The target is a four helix bundle protein from Janthinobacterium sp. TND4EL3.

Target sequence: MNHSEHMLTCVAEECSEVAQISLRLAQAANKALRFGLHDGYPDTERTNRNDLVREFNDLVGALEGLQECGVELPGLFDRTAIDAKKAKILKWMEHAESLGTLLR

Starting binder, an 81-residue minibinder: NNDDDDDDDRKVMIAAMGILISLLVLLMREHGLDGNEELIEILKEPFVRVLVENFGMSEDEARRIVEDLFRQALEEAAASQ

Here is the predicted structure of the unmutated complex.
Amino acid sequence: MNHSEHMLTCVAEECSEVAQISLRLAQAANKALRFGLHDGYPDTERTNRNDLVREFNDLVGALEGLQECGVELPGLFDRTAIDAKKAKILKWMEHAESLGTLLR
Amino acid sequence: NNDDDDDDDRKVMIAAMGILISLLVLLMREHGLDGNEELIEILKEPFVRVLVENFGMSEDEARRIVEDLFRQALEEAAASQ
């Protein structure tokens, strides 16, 4: 197995892990939507918000694992892309307010 | 926990796998390895394992799903690039 083939096997392993974490993140998000961010498990400090953050941190870890396999992820957490998304959200909220539908 | 909840979870997993297999196929093309069928079979294994472990599906069913995702990704990559 040459270097490229070995790298691709490592990438496939990390991708399968990212897929698994993506499911767990979706499950945590759904619980938060149904029951609220502060709802959680009896007799513990575990909350849906804590679960969301943990799953997000796990996802970041798996993405760093991809980078360690040799996958370049330039722009991960790029401030410009993040700000652009925030600006789109603000325009959407402003439009909804002008229609009297969302924030009033 | 009924079959409807498992179906939704399965759809989320398969959608995520589709995206990640598409990334993997694009990387294979970048390295000139997207036609290496022996390598493709090796690369399917982690995804098959995840489906079996998370949903208890048979290896044959999991393999058919992963094979379809690879086929779609290979076709899409060829059409896009």
């Amino acid at each position: 197995m040459n270097h490229s083939e070995h790298m691709l096997t490592c990438v496939a392993e990390e991708c399968s892990e990212v897929a698994q974490i993506s499911l767990r993140l979706a499950q945590a998000a759904n619980k938060a939507l149904r029951f609220g961010l502060h709802d959680g498990y009896p007799d513990t400090e575990r909350t849906n918000r804590n679960d969301l953050v943990r799953e997000f941190n796990d996802l970041v870890g798996a993405l760093e694992g991809l980078q360690e396999c040799g996958v370049e992820l330039p722009g991960l957490f790029d401030r410009t892309a993040i700000d652009a998304k925030k600006a789109k959200i603000l325009k959407w909220m402003e439009h909804a307010e002008s229609l009297g539908t969302l924030l009033r | 926990n009924n079959d409807d909840d498992d179906d939704d979870d399965r759809k989320v997993m398969i959608a995520a796998m589709g995206i990640l297999i598409s990334l993997l196929v694009l990387l294979m093309r970048e390295h000139g390895l997207d036609g290496n069928e022996e390598l493709i079979e090796i690369l399917k294994e982690p995804f098959v394992r995840v489906l079996v472990e998370n949903f208890g599906m048979s290896e044959d069913e999991a393999r058919r799903i992963v094979e379809d995702l690879f086929r779609q990704a290979l076709e899409e990559a060829a059409a896009s690039q």

All structures here are computed, and every binding outcome is a prediction drawn from them rather than a measurement.

Trial 1. Does binding go down when the binder is mutated from R to I at position 49?

Prediction: No, it stays about level. R49, on the binder's second helix, forms a salt bridge with target E13, whereas I49 has no lasting contact. That charge pair seems dispensable, but the starting design remains the incumbent, the best so far.

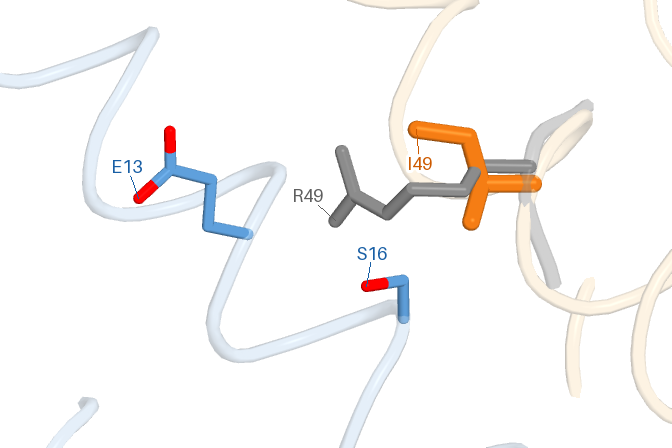
R to I at position 49 near target E13 and S16, with the old side chain gray, the new one orange and target residues blue. Each close-up shows one of several predicted models, with close polar atoms joined by dashes; the description keeps to bonds found in a majority of the models.

Trial 2. Is it favourable to combine L to V at position 27, M to W at 28, F to I at 47 and N to S at 54?

Prediction: No, very unfavourable. In the incumbent, L27 touches target V71, M28 meets target L8, F47 covers target A12, C15 and S16, and N54 hydrogen-bonds to target Q20. The variant has no reliable docking arrangement. Resizing three nonpolar side chains may spoil the fit, though no single mutation can be blamed.

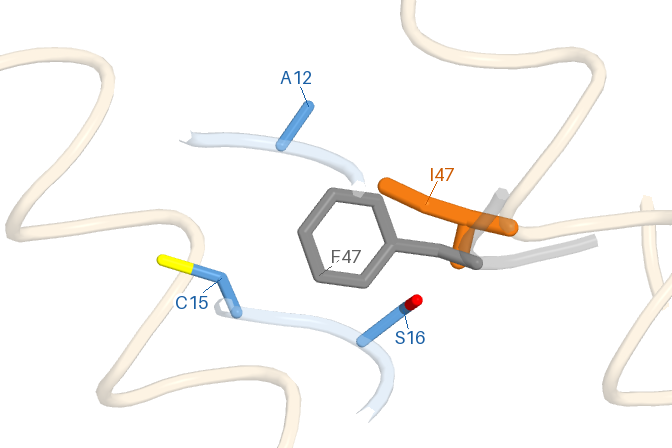
F to I at position 47, overlaid on the earlier pose, with target A12, C15 and S16.

Trial 3. How do L to G at position 20 and L to Y at 24 change binding?

Prediction: They erode it severely. Both leucines lie on the binder's first helix, L20 against target C15, V18 and A19, and L24 against target V11 and A12. The variant cannot be placed with confidence. Glycine probably leaves a cavity and loosens the helix, while tyrosine may crowd this nonpolar patch.

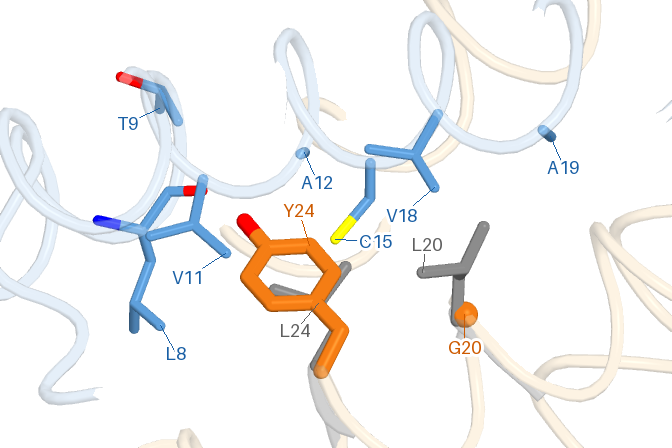
L to G at position 20 and L to Y at 24, overlaid on the earlier pose, with target V11, A12, C15, V18 and A19.

Trial 4. Does binding fall after L to D at position 39 and P to R at 46?

Prediction: Yes, sharply. On the binder's second helix, L39 rests against target E5, and P46 against target A12 and E13. No dependable pose emerges. Aspartate could repel target E5, and arginine may be too long for proline's place.

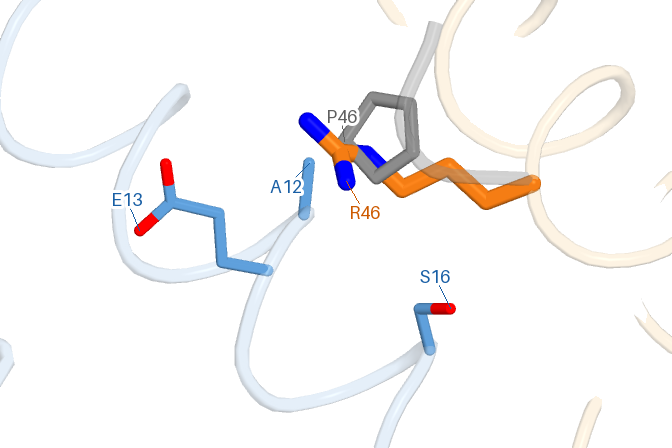
P to R at position 46, with target A12, E13 and S16.

Trial 5. Is binding helped by D to Y at position 9, H to F at 31, L to W at 43 and N to I at 54?

Prediction: No, it suffers greatly. D9, H31 and N54 hydrogen-bond to target Q27, S4 and Q20 respectively, and L43 nestles against target L8, T9 and A12. The variant's placement is uncertain. Replacing three polar partners while adding a bulky tryptophan offers several possible causes.

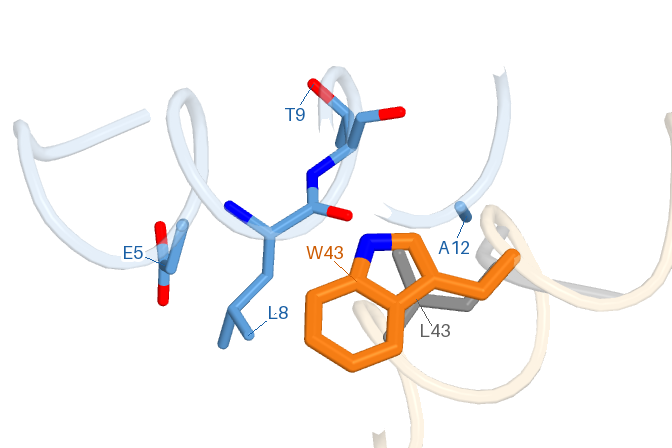
L to W at position 43, overlaid on the earlier pose, with target E5, L8, T9 and A12.

Trial 6. What does L to R at position 43 do by itself?

Prediction: It erodes binding severely. This single mutation leaves no credible bound pose. The patch of target L8, T9 and A12 that leucine covers is largely nonpolar, so it is probably a costly place to bury a long, charged side chain.

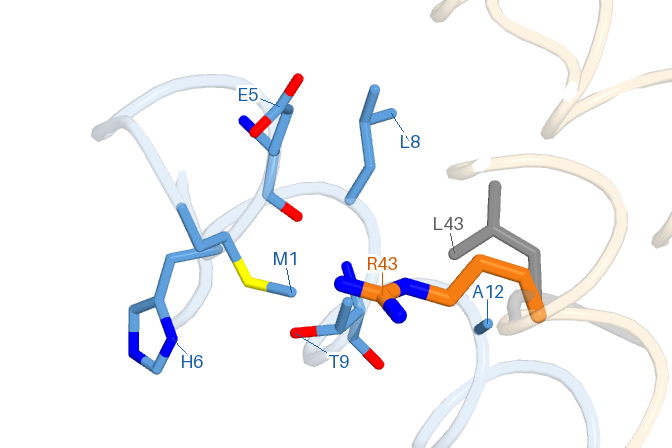
L to R at position 43, overlaid on the earlier pose, with target E5, L8, T9 and A12.

Trial 7. Does binding drop with M to S at position 13 and P to N at 46?

Prediction: Yes, steeply. M13, on the binder's first helix, spans target A19, Q20 and L23, while P46 lies against target A12 and E13. The variant finds no convincing position. Both replacements are polar, so lost nonpolar packing is a plausible cause.

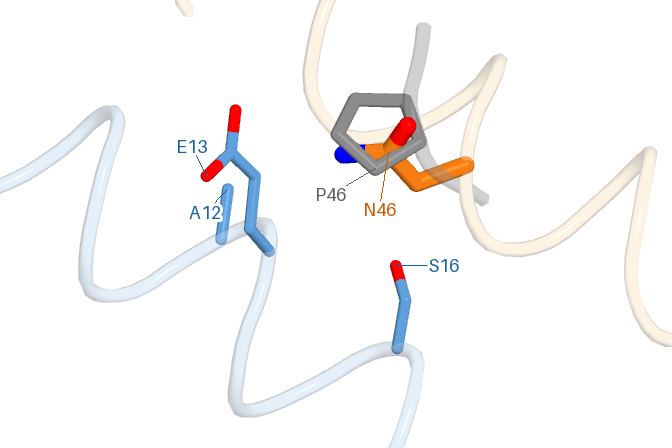
P to N at position 46, with target A12, E13 and S16.

Trial 8. Are L to I at position 20 and N to S at 54 favourable together?

Prediction: No, strongly unfavourable. Again no pose can be trusted. Isoleucine branches close to the backbone and may fit target C15, V18 and A19 less well than leucine, while serine may fall short of target Q20. Their effects cannot be separated.

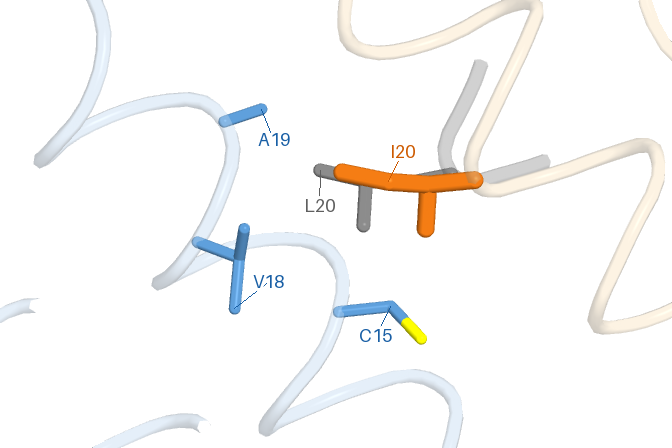
L to I at position 20, with target C15, V18 and A19.

Trial 9. How does binding respond to D to N at position 9, E to K at 38, L to S at 43 and E to A at 75?

Prediction: It weakens. N9 still touches target L23 but lacks the hydrogen bond to target Q27, and S43 only grazes target A12. Binder positions 38 and 75 make no steady contact before or after. Other contacts shift both ways, but thinner packing at 43 is a likely contributor.

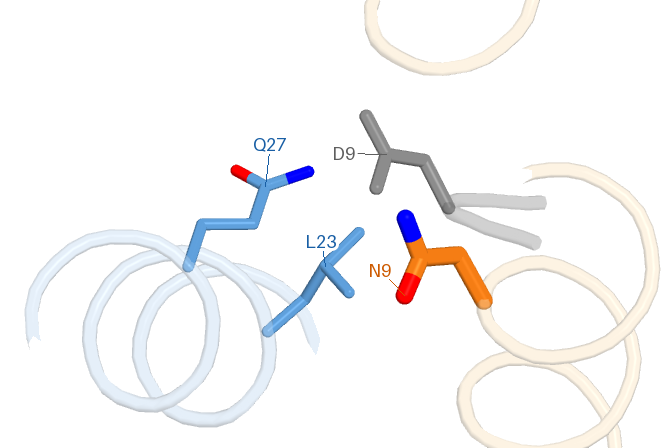
D to N at position 9, with target L23 and Q27.

Trial 10. Does binding go down with N to R at position 54?

Prediction: No, it holds about level. The hydrogen bond to target Q20 gives way to packing on target L23, and binder L27 loses touch with target V71. That hydrogen bond appears replaceable, but the starting design stays the incumbent.

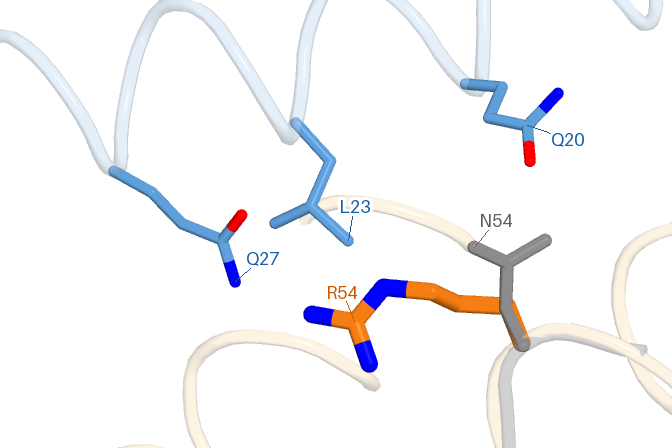
N to R at position 54, with target Q20, L23 and Q27.

Trial 11. Is M to L at position 13 a favourable change?

Prediction: Yes, favourable. Leucine keeps the contacts with target A19 and L23 and gives up target Q20, while binder L27 shifts from target V71 to V11. Leucine is less flexible than methionine and may settle more readily on this nonpolar surface. This variant becomes the incumbent.

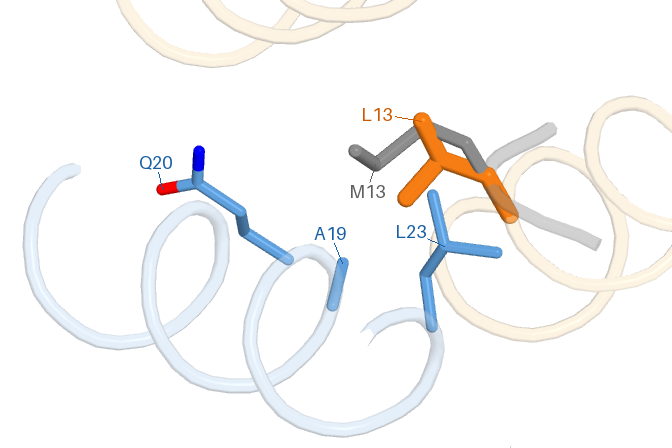
M to L at position 13, with target A19, Q20 and L23.

Trial 12. What effect do L to Y at position 13 and P to Q at 46 have?

Prediction: They erode binding severely, leaving no reliable pose. Tyrosine may be too large for leucine's place against target A19 and L23. Glutamine may suit target A12 less well than proline does, though neither mutation is tested alone.

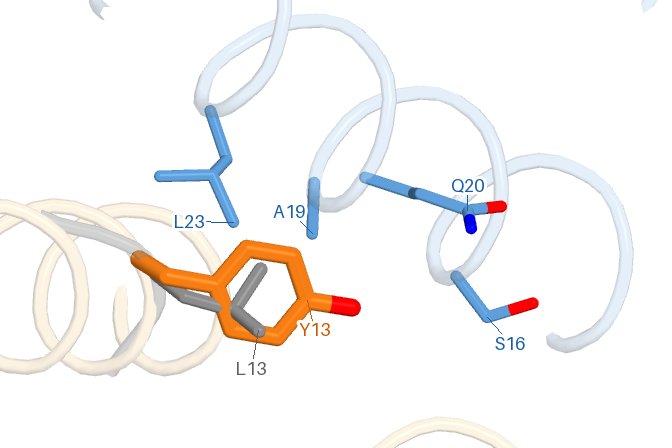
L to Y at position 13, overlaid on the earlier pose, with target S16, A19, Q20 and L23.

Trial 13. Does binding decline after A to V at position 16 and F to E at 55?

Prediction: Yes, it declines. V16, on the binder's first helix, keeps alanine's contact with target A19 and adds target S22. Binder position 55 only brushes target L23 either way. The contacts do not explain the loss.

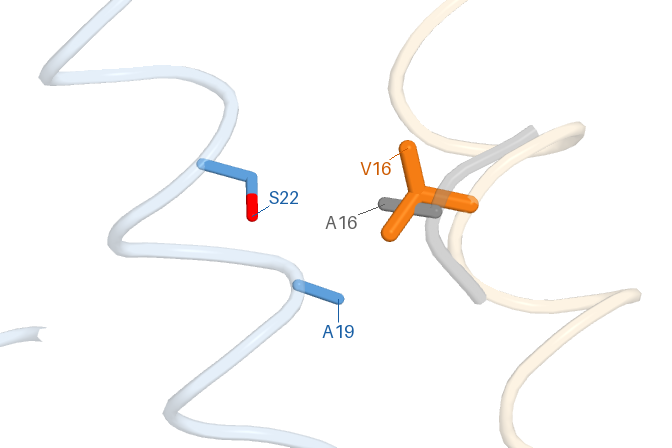
A to V at position 16, with target A19 and S22.

Trial 14. Is it favourable to pair L to M at position 20 with L to F at 23?

Prediction: Yes, favourable. M20 stays on target C15 and V18 but leaves A19. Binder position 23, previously without a steady contact, now reaches target C15, and binder L27 regains target V71. A flexible chain beside an aromatic ring plausibly covers this nonpolar patch more fully. The pair is carried forward in the new incumbent.

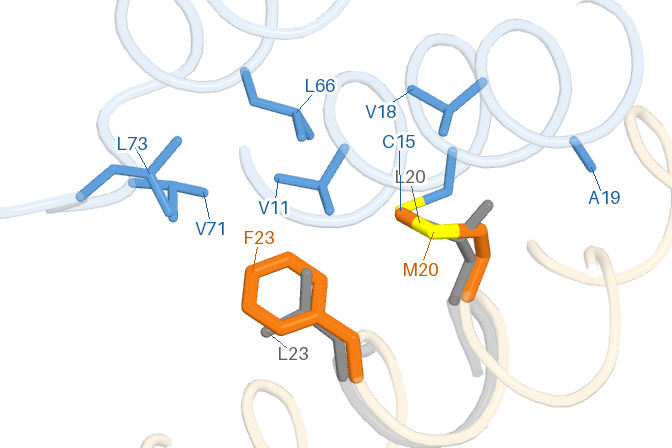
L to M at position 20 and L to F at 23, with target V11, C15, V18, A19 and V71.

Trial 15. How is binding changed by D to N at position 9, V to N at 12, L to R at 27 and L to F at 43?

Prediction: It weakens greatly. N9 loses target Q27, and N12 loses valine's contact with target L23. R27 leaves target V11 and V71 for M7, L8 and a hydrogen bond to the G70 backbone. F43 keeps leucine's partners, but binder F23 and L33 both shed contacts. Polar groups in formerly nonpolar places may be responsible.

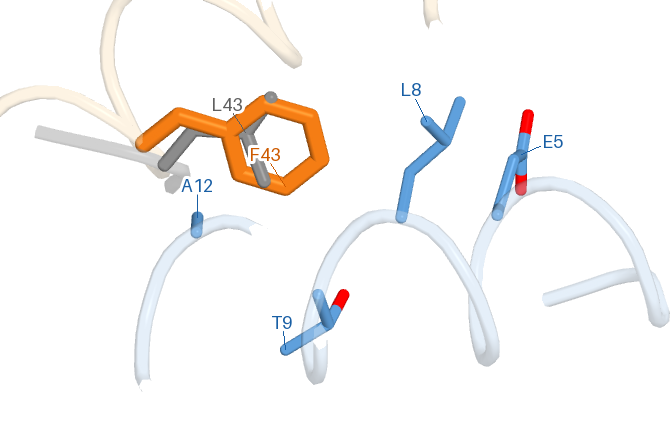
L to F at position 43, with target E5, L8, T9 and A12.

Trial 16. Does binding go down with D to F at position 9?

Prediction: No, it stays about level. The ring lies across target L23, A26, Q27 and N30, but the hydrogen bond to target Q27 goes, as does binder V12's contact with target L23. Gains and losses seem to cancel, and the incumbent keeps D9.

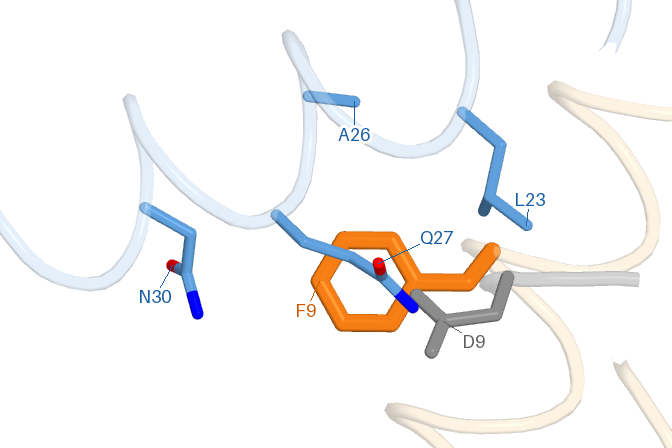
D to F at position 9, with target L23, A26, Q27 and N30.

Trial 17. Is binding helped by D to S at position 9, M to E at 20, F to I at 47 and N to A at 54?

Prediction: No, it is greatly harmed, and no dependable pose remains. Glutamate would bring a charge against target C15 and V18, and isoleucine removes the ring over target A12, C15 and S16. These are likelier causes than the mutations at 9 and 54, positions that each tolerate a substitution.

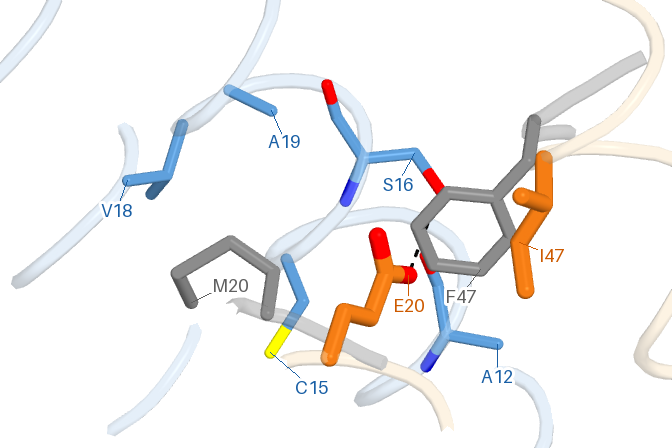
M to E at position 20 and F to I at 47, with target A12, C15, S16, V18 and A19.

Trial 18. What happens with A to N at position 16, L to D at 26, G to D at 35 and V to A at 50?

Prediction: Binding improves. N16 still lies against target A19 and adds a hydrogen bond to its backbone. A50 keeps target Q20 but releases S16, and binder positions 26 and 35 have no steady contact before or after. Binder L27 trades target V71 for M7 and L8, and binder L13 trades target L23 for Q20. The new hydrogen bond may help, but the credit belongs to the set, which is carried forward.

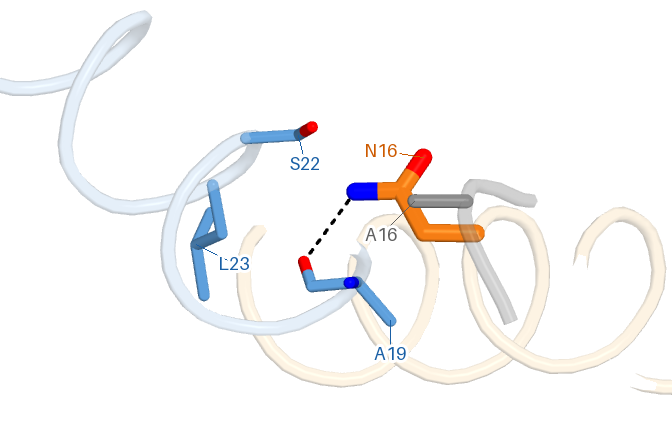
A to N at position 16, with target A19, S22 and L23.

The best design overall combines the mutations of trials 11, 14 and 18. It has a confidently modelled interface and is predicted to bind far better than the start.

Final binder: NNDDDDDDDRKVLIANMGIMISFLVDLMREHGLDDNEELIEILKEPFVRALVENFGMSEDEARRIVEDLFRQALEEAAASQ

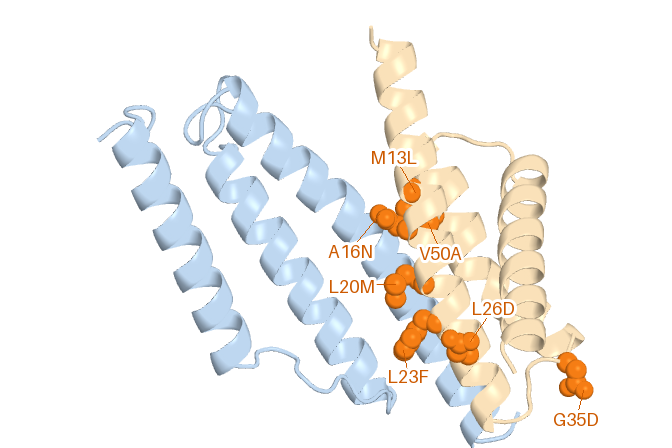
The final complex, with the target pale blue, the binder pale orange and side chains that differ from the start as orange spheres.

The predictions favour two binder helices covering the target's largely nonpolar stripe of L8, V11, A12, C15, V18, A19 and L23. On the first helix they favour leucine at 13, 24 and 27, and methionine at 20 paired with phenylalanine at 23. On the second they favour leucine at 43, compact proline at 46 and aromatic phenylalanine at 47, although of these only 43 is tested alone.

Polar binder side chains suit places where they find a partner, as N16 does with the target A19 backbone and H31 with target S4. Binder positions 9, 49 and 54 each accept a quite different residue with little predicted change. The predictions argue against charge on the nonpolar stripe, most clearly at 43, and against combinations that hollow out or overfill the central packing.